# Designing a nanobody against a DprA winged helix domain

The target is a DprA winged helix domain-containing protein from Burkholderiales.

Target sequence: MDAQSPSREVAAAAEVIRQHLLQHPQASDTAEGIQRWWVLPQLGEVSLQVVEAALALLETEGVIQRLQQAWAPTAYLAARPQGEGRRPTDH

Starting nanobody (the binder), numbered sequentially: QVQLVESGGGLVQVGGSLRLSCVVSGSIPSNYAIGWYRQAPGKRREMVADISSGGSPNYAGSVKGRFTISRDNAKKTSYLQMNNVKPEDTGVYYCRLHGFGSYWGQGTQVTVSS

Predicted structure:
């Protein structure tokens, strides 16, 4: 597989993560938590590298964002809808 | 509404034991996992132990063999049994849910004295 195209495994993990956030919009976890609690139940064992690649893909697509905190590991959660400071649902 | 309430913290002497509880209330899916975390003064919050909905535990290396996590699904409660405690176990202990949301308790203080 080439470095610019997601593997089948990365694409499958990304789809699981996307669907998890659709069902649970308030969910967040670290990459390890996502591997263990979101991905493992659906796909079985998937490496952390695959999960991190899937998260990177979803971040590029605007599906997720990072939450960085001084006192906690980086977490990932649903991205805000596209748009400036106004949410589309307000209109 | 989902709420988590930790209890059982307090002062414990080095080598002693303490049992923490985390009670989950509110309407939640049955397939949640529970994690215990701690934050020592001046340190980042760290995982201590977690337990799957099916009861499979996992431990940080620093607590293996000394701490035991368990859960009682009928009571929606997780327990963290802390044995042979050390000064480095001092901190605020938090429980959280994994899976459907990002829910944390308010924490319970554990202080290990010599």
């Amino acid at each position: 597989m080439d470095a610019q195209s997601p593997s089948r495994e990365v694409a499958a993990a990304a789809e699981v993560i996307r669907q998890h956030l659709l069902q649970h919009p308030q969910a967040s976890d670290t990459a390890e938590g996502i591997q263990r609690w979101w991905v493992l139940p659906q796909l079985g064992e998937v490496s952390l590298q695959v999960v991190e690649a899937a998260l990177a893909l979803l971040e590029t697509e605007g599906v997720i964002q990072r939450l960085q905190q001084a006192w906690a590991p980086t977490a990932y959660l649903a991205a805000r809808p596209q748009g400036e400071g106004r949410r589309p649902t307000d209109h | 509404q989902v709420q988590l309430v930790e209890s059982g913290g307090g002062l414990v002497q080095v080598g002693g034991s303490l049992r923490l509880s985390c009670v989950v209330s509110g309407s939640i899916p049955s397939n949640y996992a529970i994690g215990w975390y701690r934050q020592a003064p001046g340190k980042r919050r760290e995982m201590v132990a977690d337990i799957s909905s099916g009861g499979s535990p996992n431990y940080a290396g620093s607590v293996k063999g000394r701490f035991t996590i368990s859960r009682d699904n009928a009571k929606k409660t997780s327990y963290l049994q802390m044995n042979n405690v050390k000064p480095e176990d001092t901190g605020v202990y938090y429980c959280r849910l994994h899976g459907f949301g990002s829910y944390w308790g308010q924490g319970t203080q554990v202080t290990v004295s010599s």

All structures and outcomes here are predictions, not measurements, and real binding may differ.

## The three binding loops

Problem 1. Is G99R+S102G predicted to make the starting design a better or a worse binder?

Solution. A better one. In CDR3, R99 keeps glycine's backbone hydrogen bond to target H20, and now also rests against target W37 and hydrogen-bonds to its backbone. G102 gives up serine's hydrogen bond to target S28. Arginine's reach may explain the gain, but this round cannot separate the two mutations. Both enter the working design.

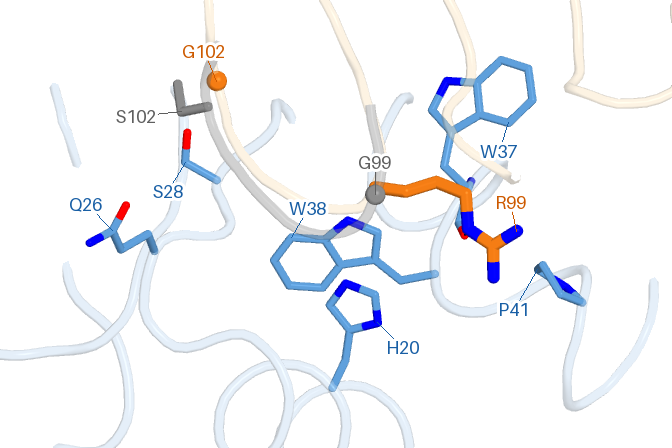
G99R+S102G near target H20, S28 and W37, with old side chains gray, new ones orange and target residues blue. Here and below, any dashes link polar atoms that lie close in one sampled model; the description keeps to bonds found in a majority of the models.

Problem 2. Is the S52T variant expected to bind worse than the working design?

Solution. Yes, worse. Serine and threonine at this CDR2 position both lie against target W37, so the contacts do not explain the loss. Threonine's extra methyl group may fit awkwardly beside the ring. S52 stays.

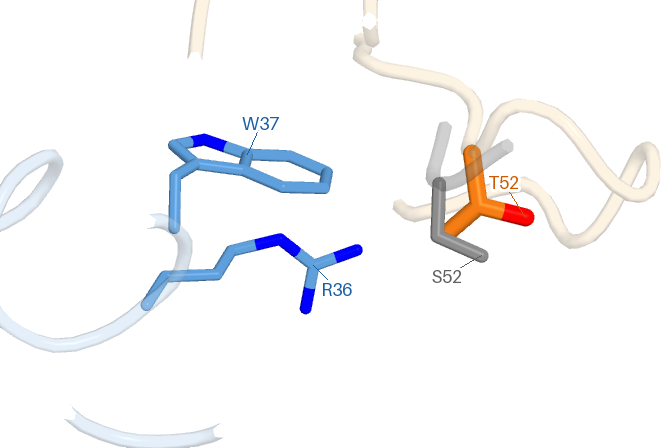
S52T beside target R36 and W37.

Problem 3. Does A33G bring stronger predicted binding?

Solution. Yes, stronger binding results. In CDR1, A33 presses on target W37, whereas glycine only grazes it. Elsewhere, binder H98 gains a hydrogen bond to target W37, the binder's S56 backbone bonds to target R36, and binder R99 meets target P41, though binder R96 loses some packing against target D29. Removing a methyl group may let the loops settle around the tryptophan. A33G joins the working design.

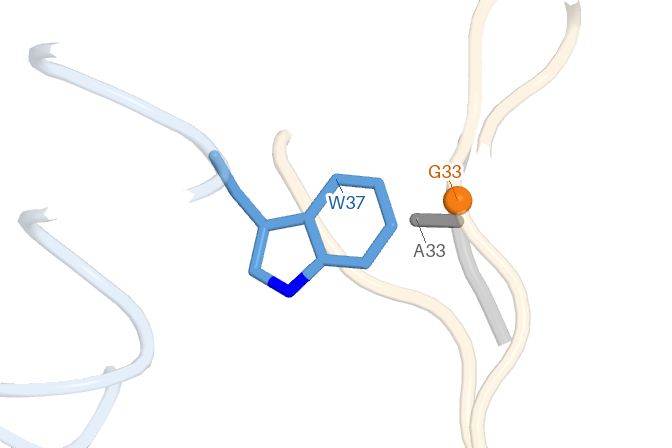
A33G beside target W37.

Problem 4. Does the model make D50Q+R99Y a better or a worse binder?

Solution. A far worse one, with no reliable bound arrangement. D50, in CDR2, forms a salt bridge with target R36 that neutral glutamine cannot. Tyrosine replaces the flexible arginine lying against target P41 with a stiff ring. Either could be responsible, and neither is kept.

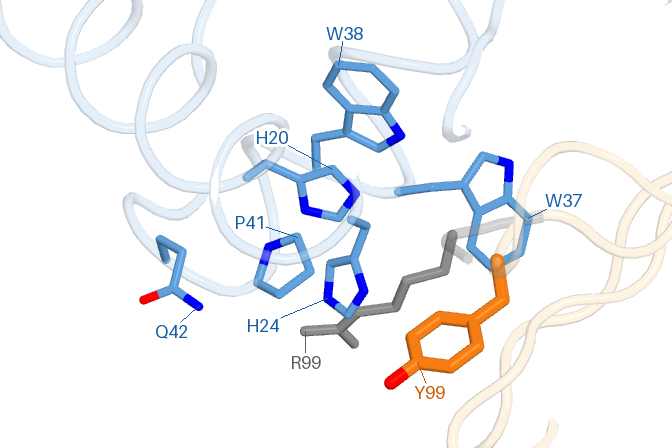
R99Y overlaid on the working design's pose, near target H20, W37 and P41.

Problem 5. Is the I34L variant predicted to bind worse than the working design?

Solution. No, it is about equivalent. I34, in CDR1, only brushes target W37, and leucine makes no consistent target contact, although binder R99 regains packing on that tryptophan. Swapping similar hydrophobic side chains seems to matter little here. I34 stays.

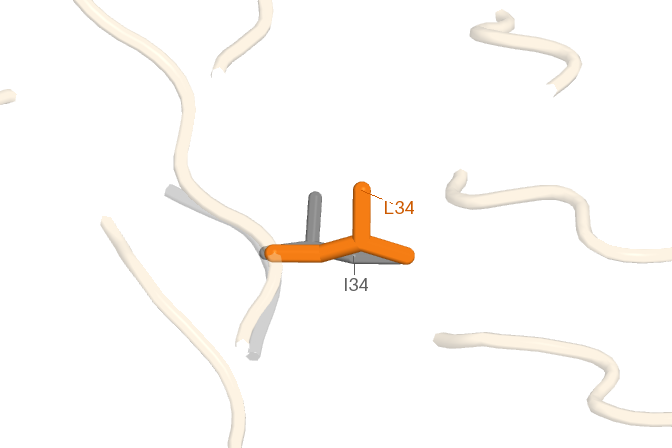
I34L, with no target residue close enough to be drawn.

Problem 6. Does R96S+F100W strengthen predicted binding?

Solution. No, it weakens greatly, and the model cannot place the binder with confidence. In CDR3, R96 makes a salt bridge with target D29 and a hydrogen bond to the backbone of target S28, while F100 leans on target H24. Serine lacks arginine's charge and reach, and tryptophan adds bulk, but their shares of the loss are unknown. Both are dropped.

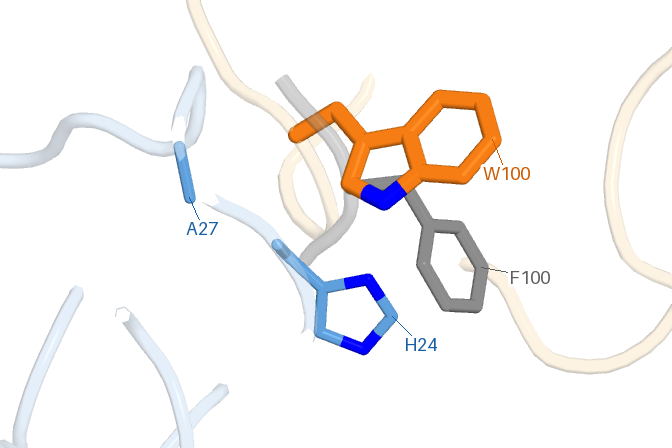
F100W overlaid on the working design's pose, near target H24 and A27.

Problem 7. Would you expect D50E+H98Y to give a better or a worse binder?

Solution. A much worse one in the prediction, which finds no dependable pose. Glutamate keeps the charge that pairs with target R36 but holds it farther out. H98, in CDR3, hydrogen-bonds to target D29 and W37, an arrangement the larger tyrosine may not reproduce. Either change could spoil the fit, and neither is kept.

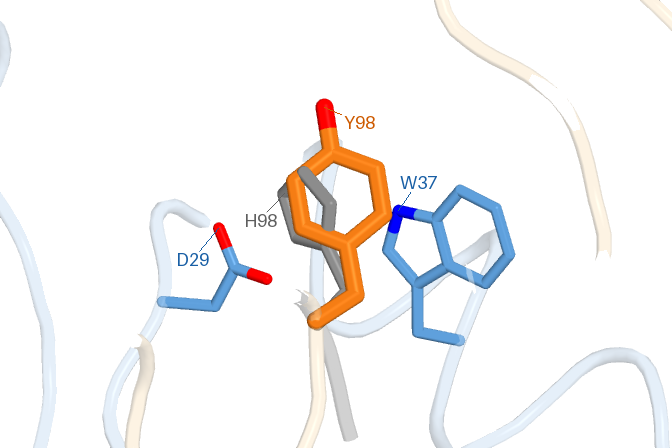
H98Y overlaid on the working design's pose, near target D29 and W37.

Problem 8. Is the G101S variant worse at binding in the model?

Solution. No, it is better. Glycine at this CDR3 position skims target Q26 and A27, and serine adds only a light touch on target S28. The clearer change is at binder R99, which packs on target W37 again and gains a backbone hydrogen bond to target W38. Serine, being less flexible, may steady the loop. G101S is carried forward.

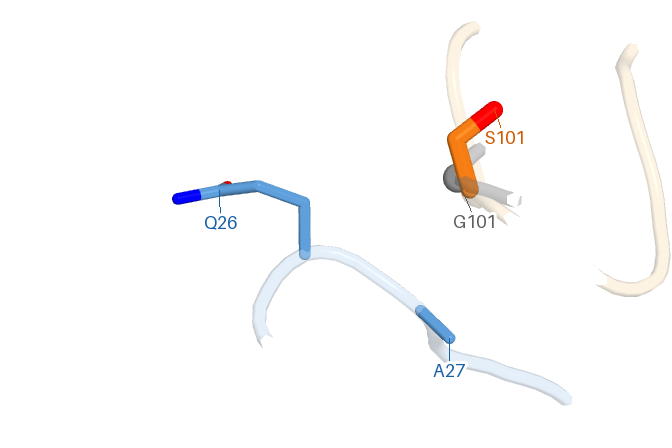
G101S near target Q26 and A27.

Problem 9. Does D50N bring stronger predicted binding than the working design's?

Solution. No, binding weakens sharply, and no convincing complex emerges. D50 lies against target R36 and W37 and forms the salt bridge with the arginine. Asparagine has nearly the same shape without the charge, which suggests that the charge is crucial. D50 stays.

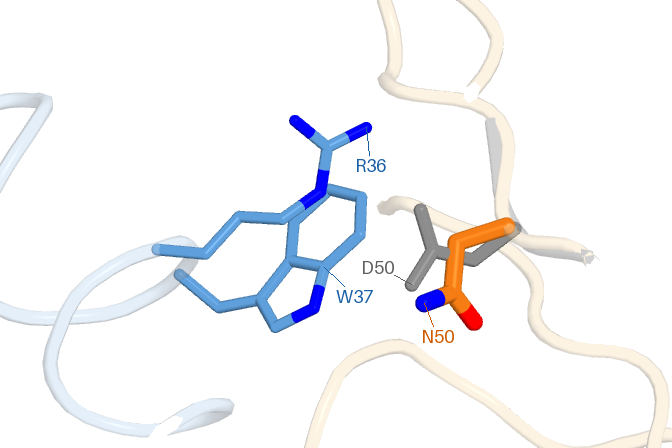
D50N overlaid on the working design's pose, near target R36 and W37.

## CDR3 and the target around H24

Problem 10. Is F100Y predicted to make a better or a worse binder?

Solution. A worse one. Both rings rest on target H24. Binder G102 gains a backbone hydrogen bond with target Q26, but R45, in the binder's framework, loses its packing on target W71. The added hydroxyl may shift the binder at a cost to that other patch. F100 stays.

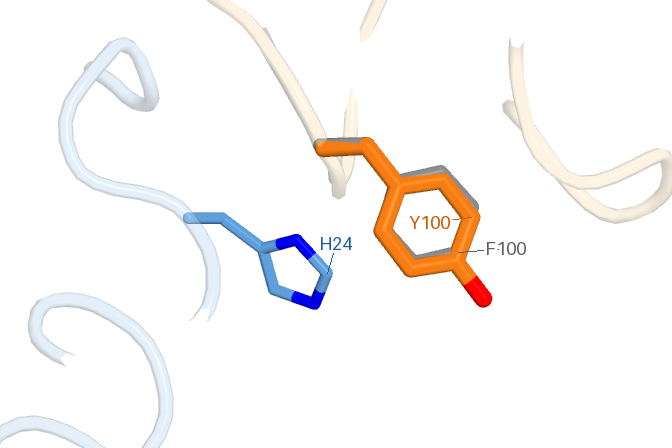
F100Y beside target H24.

Problem 11. Is the R99G variant expected to bind worse than the working design?

Solution. Yes, worse. Glycine keeps the backbone hydrogen bond to target H20 but loses the one to target W38, along with the packing on target W37 and P41. This reversal isolates one mutation from the first round and shows that the arginine helps in the present design, probably by covering those rings with its long side chain. R99 stays.

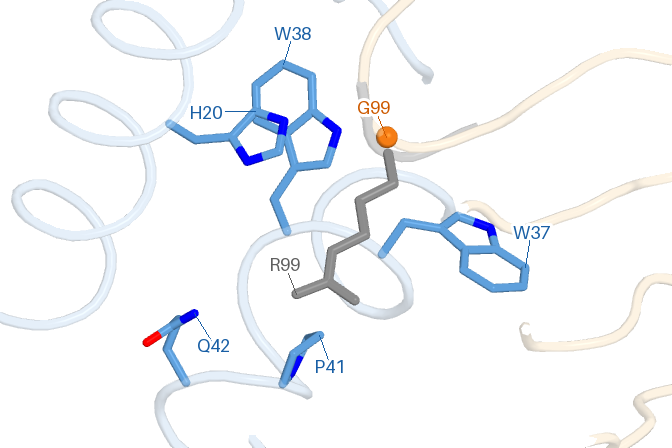
R99G near target H20, W37, W38 and P41.

Problem 12. Does G102D strengthen predicted binding?

Solution. No, it roughly matches the working design. Glycine only skirts target Q26, A27 and S28, while aspartate hydrogen-bonds to target S28. A bond at the rim may gain little because water offers similar partners. G102 stays.

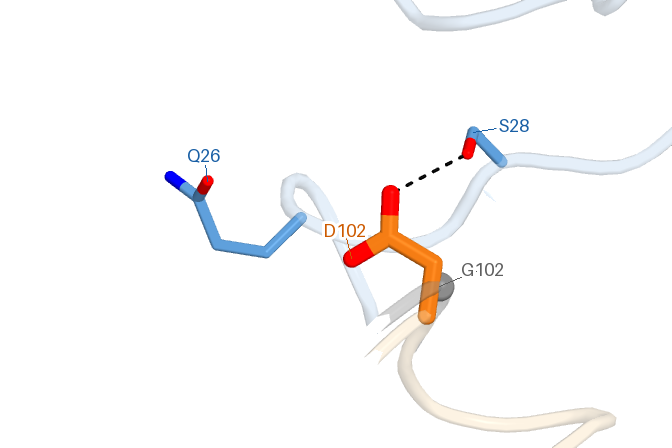
G102D near target Q26 and S28.

## The loops around target R36, W37 and S28

Problem 13. Does the model make N58D+S101L a better or a worse binder?

Solution. A far worse one, without a trustworthy pose. N58, in CDR2, has only slight contact with target R36, and S101 sits lightly against target Q26, A27 and S28. Aspartate might seem to suit a nearby arginine, but it adds charge on the same loop as binder D50, and leucine may crowd the target. The cause is unresolved, and both are dropped.

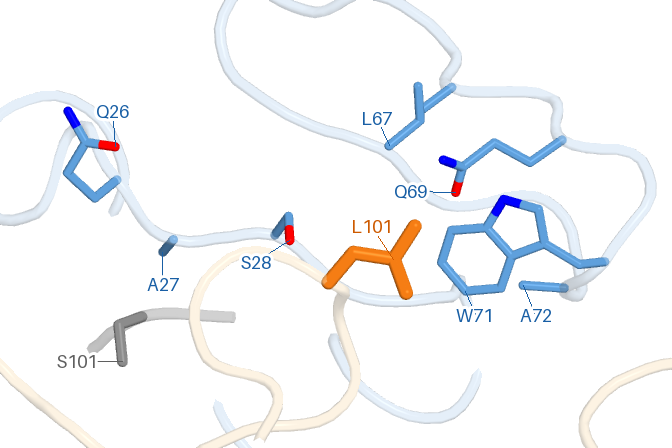
S101L overlaid on the working design's pose, near target Q26, A27, S28 and W71.

Problem 14. Is the G33L+S56Q variant predicted to bind worse than the working design?

Solution. Yes, much worse, and its placement on the target is uncertain. Leucine adds bulk beside target W37, where even alanine does less well than glycine. S56, in CDR2, bonds to target R36 through its backbone, which glutamine could in principle also do. Crowding at position 33 is the likelier cause, though it is not isolated. Neither mutation is kept.

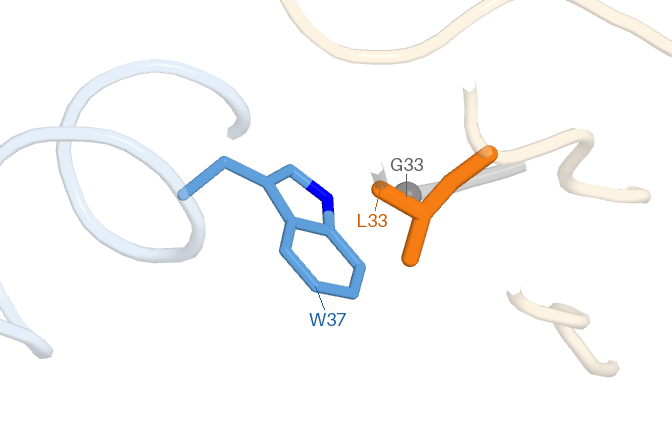
G33L beside target W37.

Problem 15. Does D50A+F100W bring stronger predicted binding?

Solution. No, binding falls steeply, with no reliable complex. Alanine cannot form the salt bridge to target R36, and tryptophan enlarges the ring facing target H24. Losing the charge could be enough, judging by D50N, so this round says little about tryptophan. The working design is unchanged.

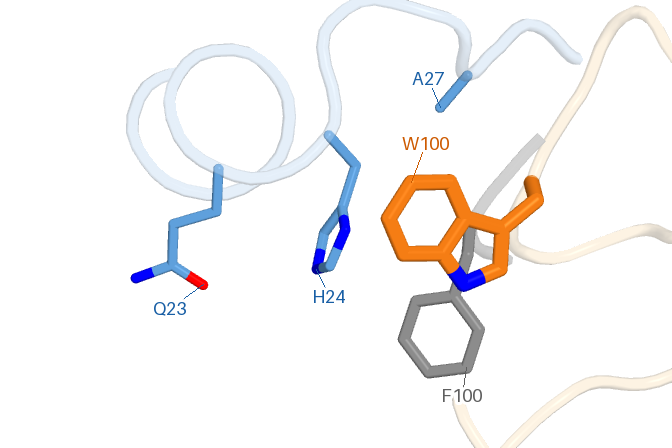
F100W overlaid on the working design's pose, near target Q23, H24 and A27.

Problem 16. Would you expect G102P to give a better or a worse binder?

Solution. Neither; the prediction stays comparable. Proline brushes target Q26, A27 and S28 just as glycine does. Binder R99 loses its packing on target W37 and its backbone bond to target W38, at no clear cost. The position apparently tolerates a rigid residue, but G102 stays.

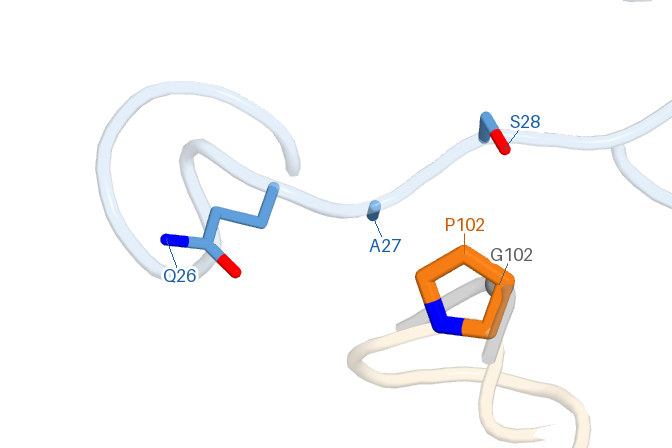
G102P near target Q26, A27 and S28.

Problem 17. Is the I51E variant worse at binding in the model?

Solution. Yes, far worse, and no pose is convincing. I51, in CDR2, makes only glancing contact with target R36 and W37. This residue usually points into a nanobody's core, so a charge here may distort the strand carrying binder D50 and S52. I51 stays.

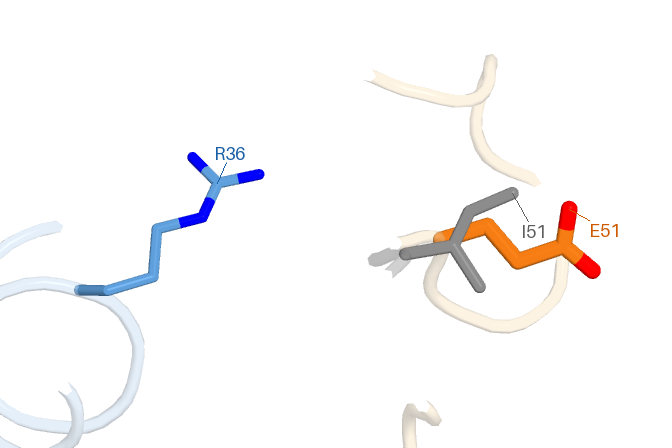
I51E near target R36.

Problem 18. Does G102K strengthen predicted binding?

Solution. No, it weakens greatly. Lysine still grazes target Q26 and S28, and binder R99 loses its backbone bond to target W38. G102P loses that bond harmlessly, so the contacts do not explain the drop. Since aspartate and proline are tolerated, lysine's length or positive charge may be the trouble. G102 stays.

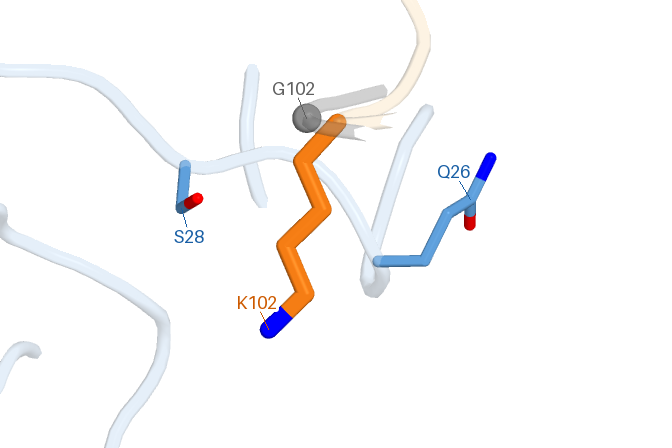
G102K near target Q26 and S28.

Problem 19. Is D50A alone predicted to make a better or a worse binder?

Solution. A far worse one, which the model cannot place reliably. Alanine has neither the charge to pair with target R36 nor aspartate's reach toward target W37. Together with D50N, this points to the salt bridge as an anchor. It also shows that the D50A+F100W loss can arise without the tryptophan. D50 stays.

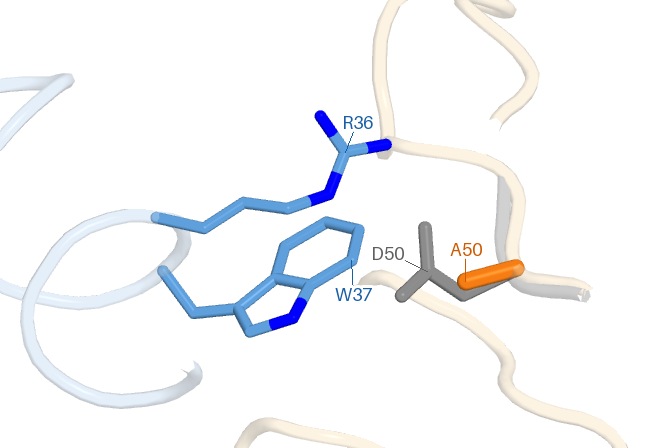
D50A overlaid on the working design's pose, near target R36 and W37.

## What the target wants from a binder

The best design carries A33G+G99R+G101S+S102G. It is predicted to bind far better than the starting nanobody, with a confidently modelled interface.

Final sequence: QVQLVESGGGLVQVGGSLRLSCVVSGSIPSNYGIGWYRQAPGKRREMVADISSGGSPNYAGSVKGRFTISRDNAKKTSYLQMNNVKPEDTGVYYCRLHRFSGYWGQGTQVTVSS

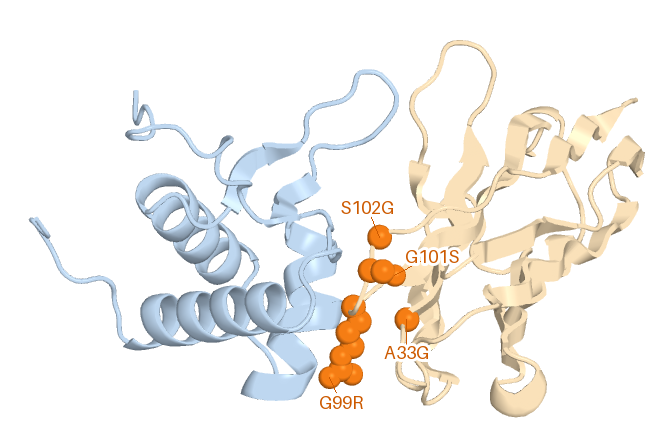
The final complex, with the target pale blue, the binder pale orange and side chains that differ from the start as orange spheres.

The predictions favor a close fit around the target's helical R36 and W37. Binder position 50 needs aspartate to pair with the arginine, and every variant replacing it fares far worse. Around the tryptophan, they favor small binder residues, glycine at 33 and serine at 52, with arginine at 99 extending across target W37 and P41.

On the target's neighboring loop, binder R96 and H98 engage D29, although neither is tested alone. Phenylalanine at binder position 100 suits target H24 better than tyrosine does. Serine is favored over glycine at 101, and 102 accepts glycine, aspartate or proline. Framework residues R44 and R45, never mutated here, hold the target loop around W71.

The predictions argue against removing the charge at binder position 50, adding bulk at 33 or 52, replacing the hydrophobic I51 with glutamate, and placing lysine at 102.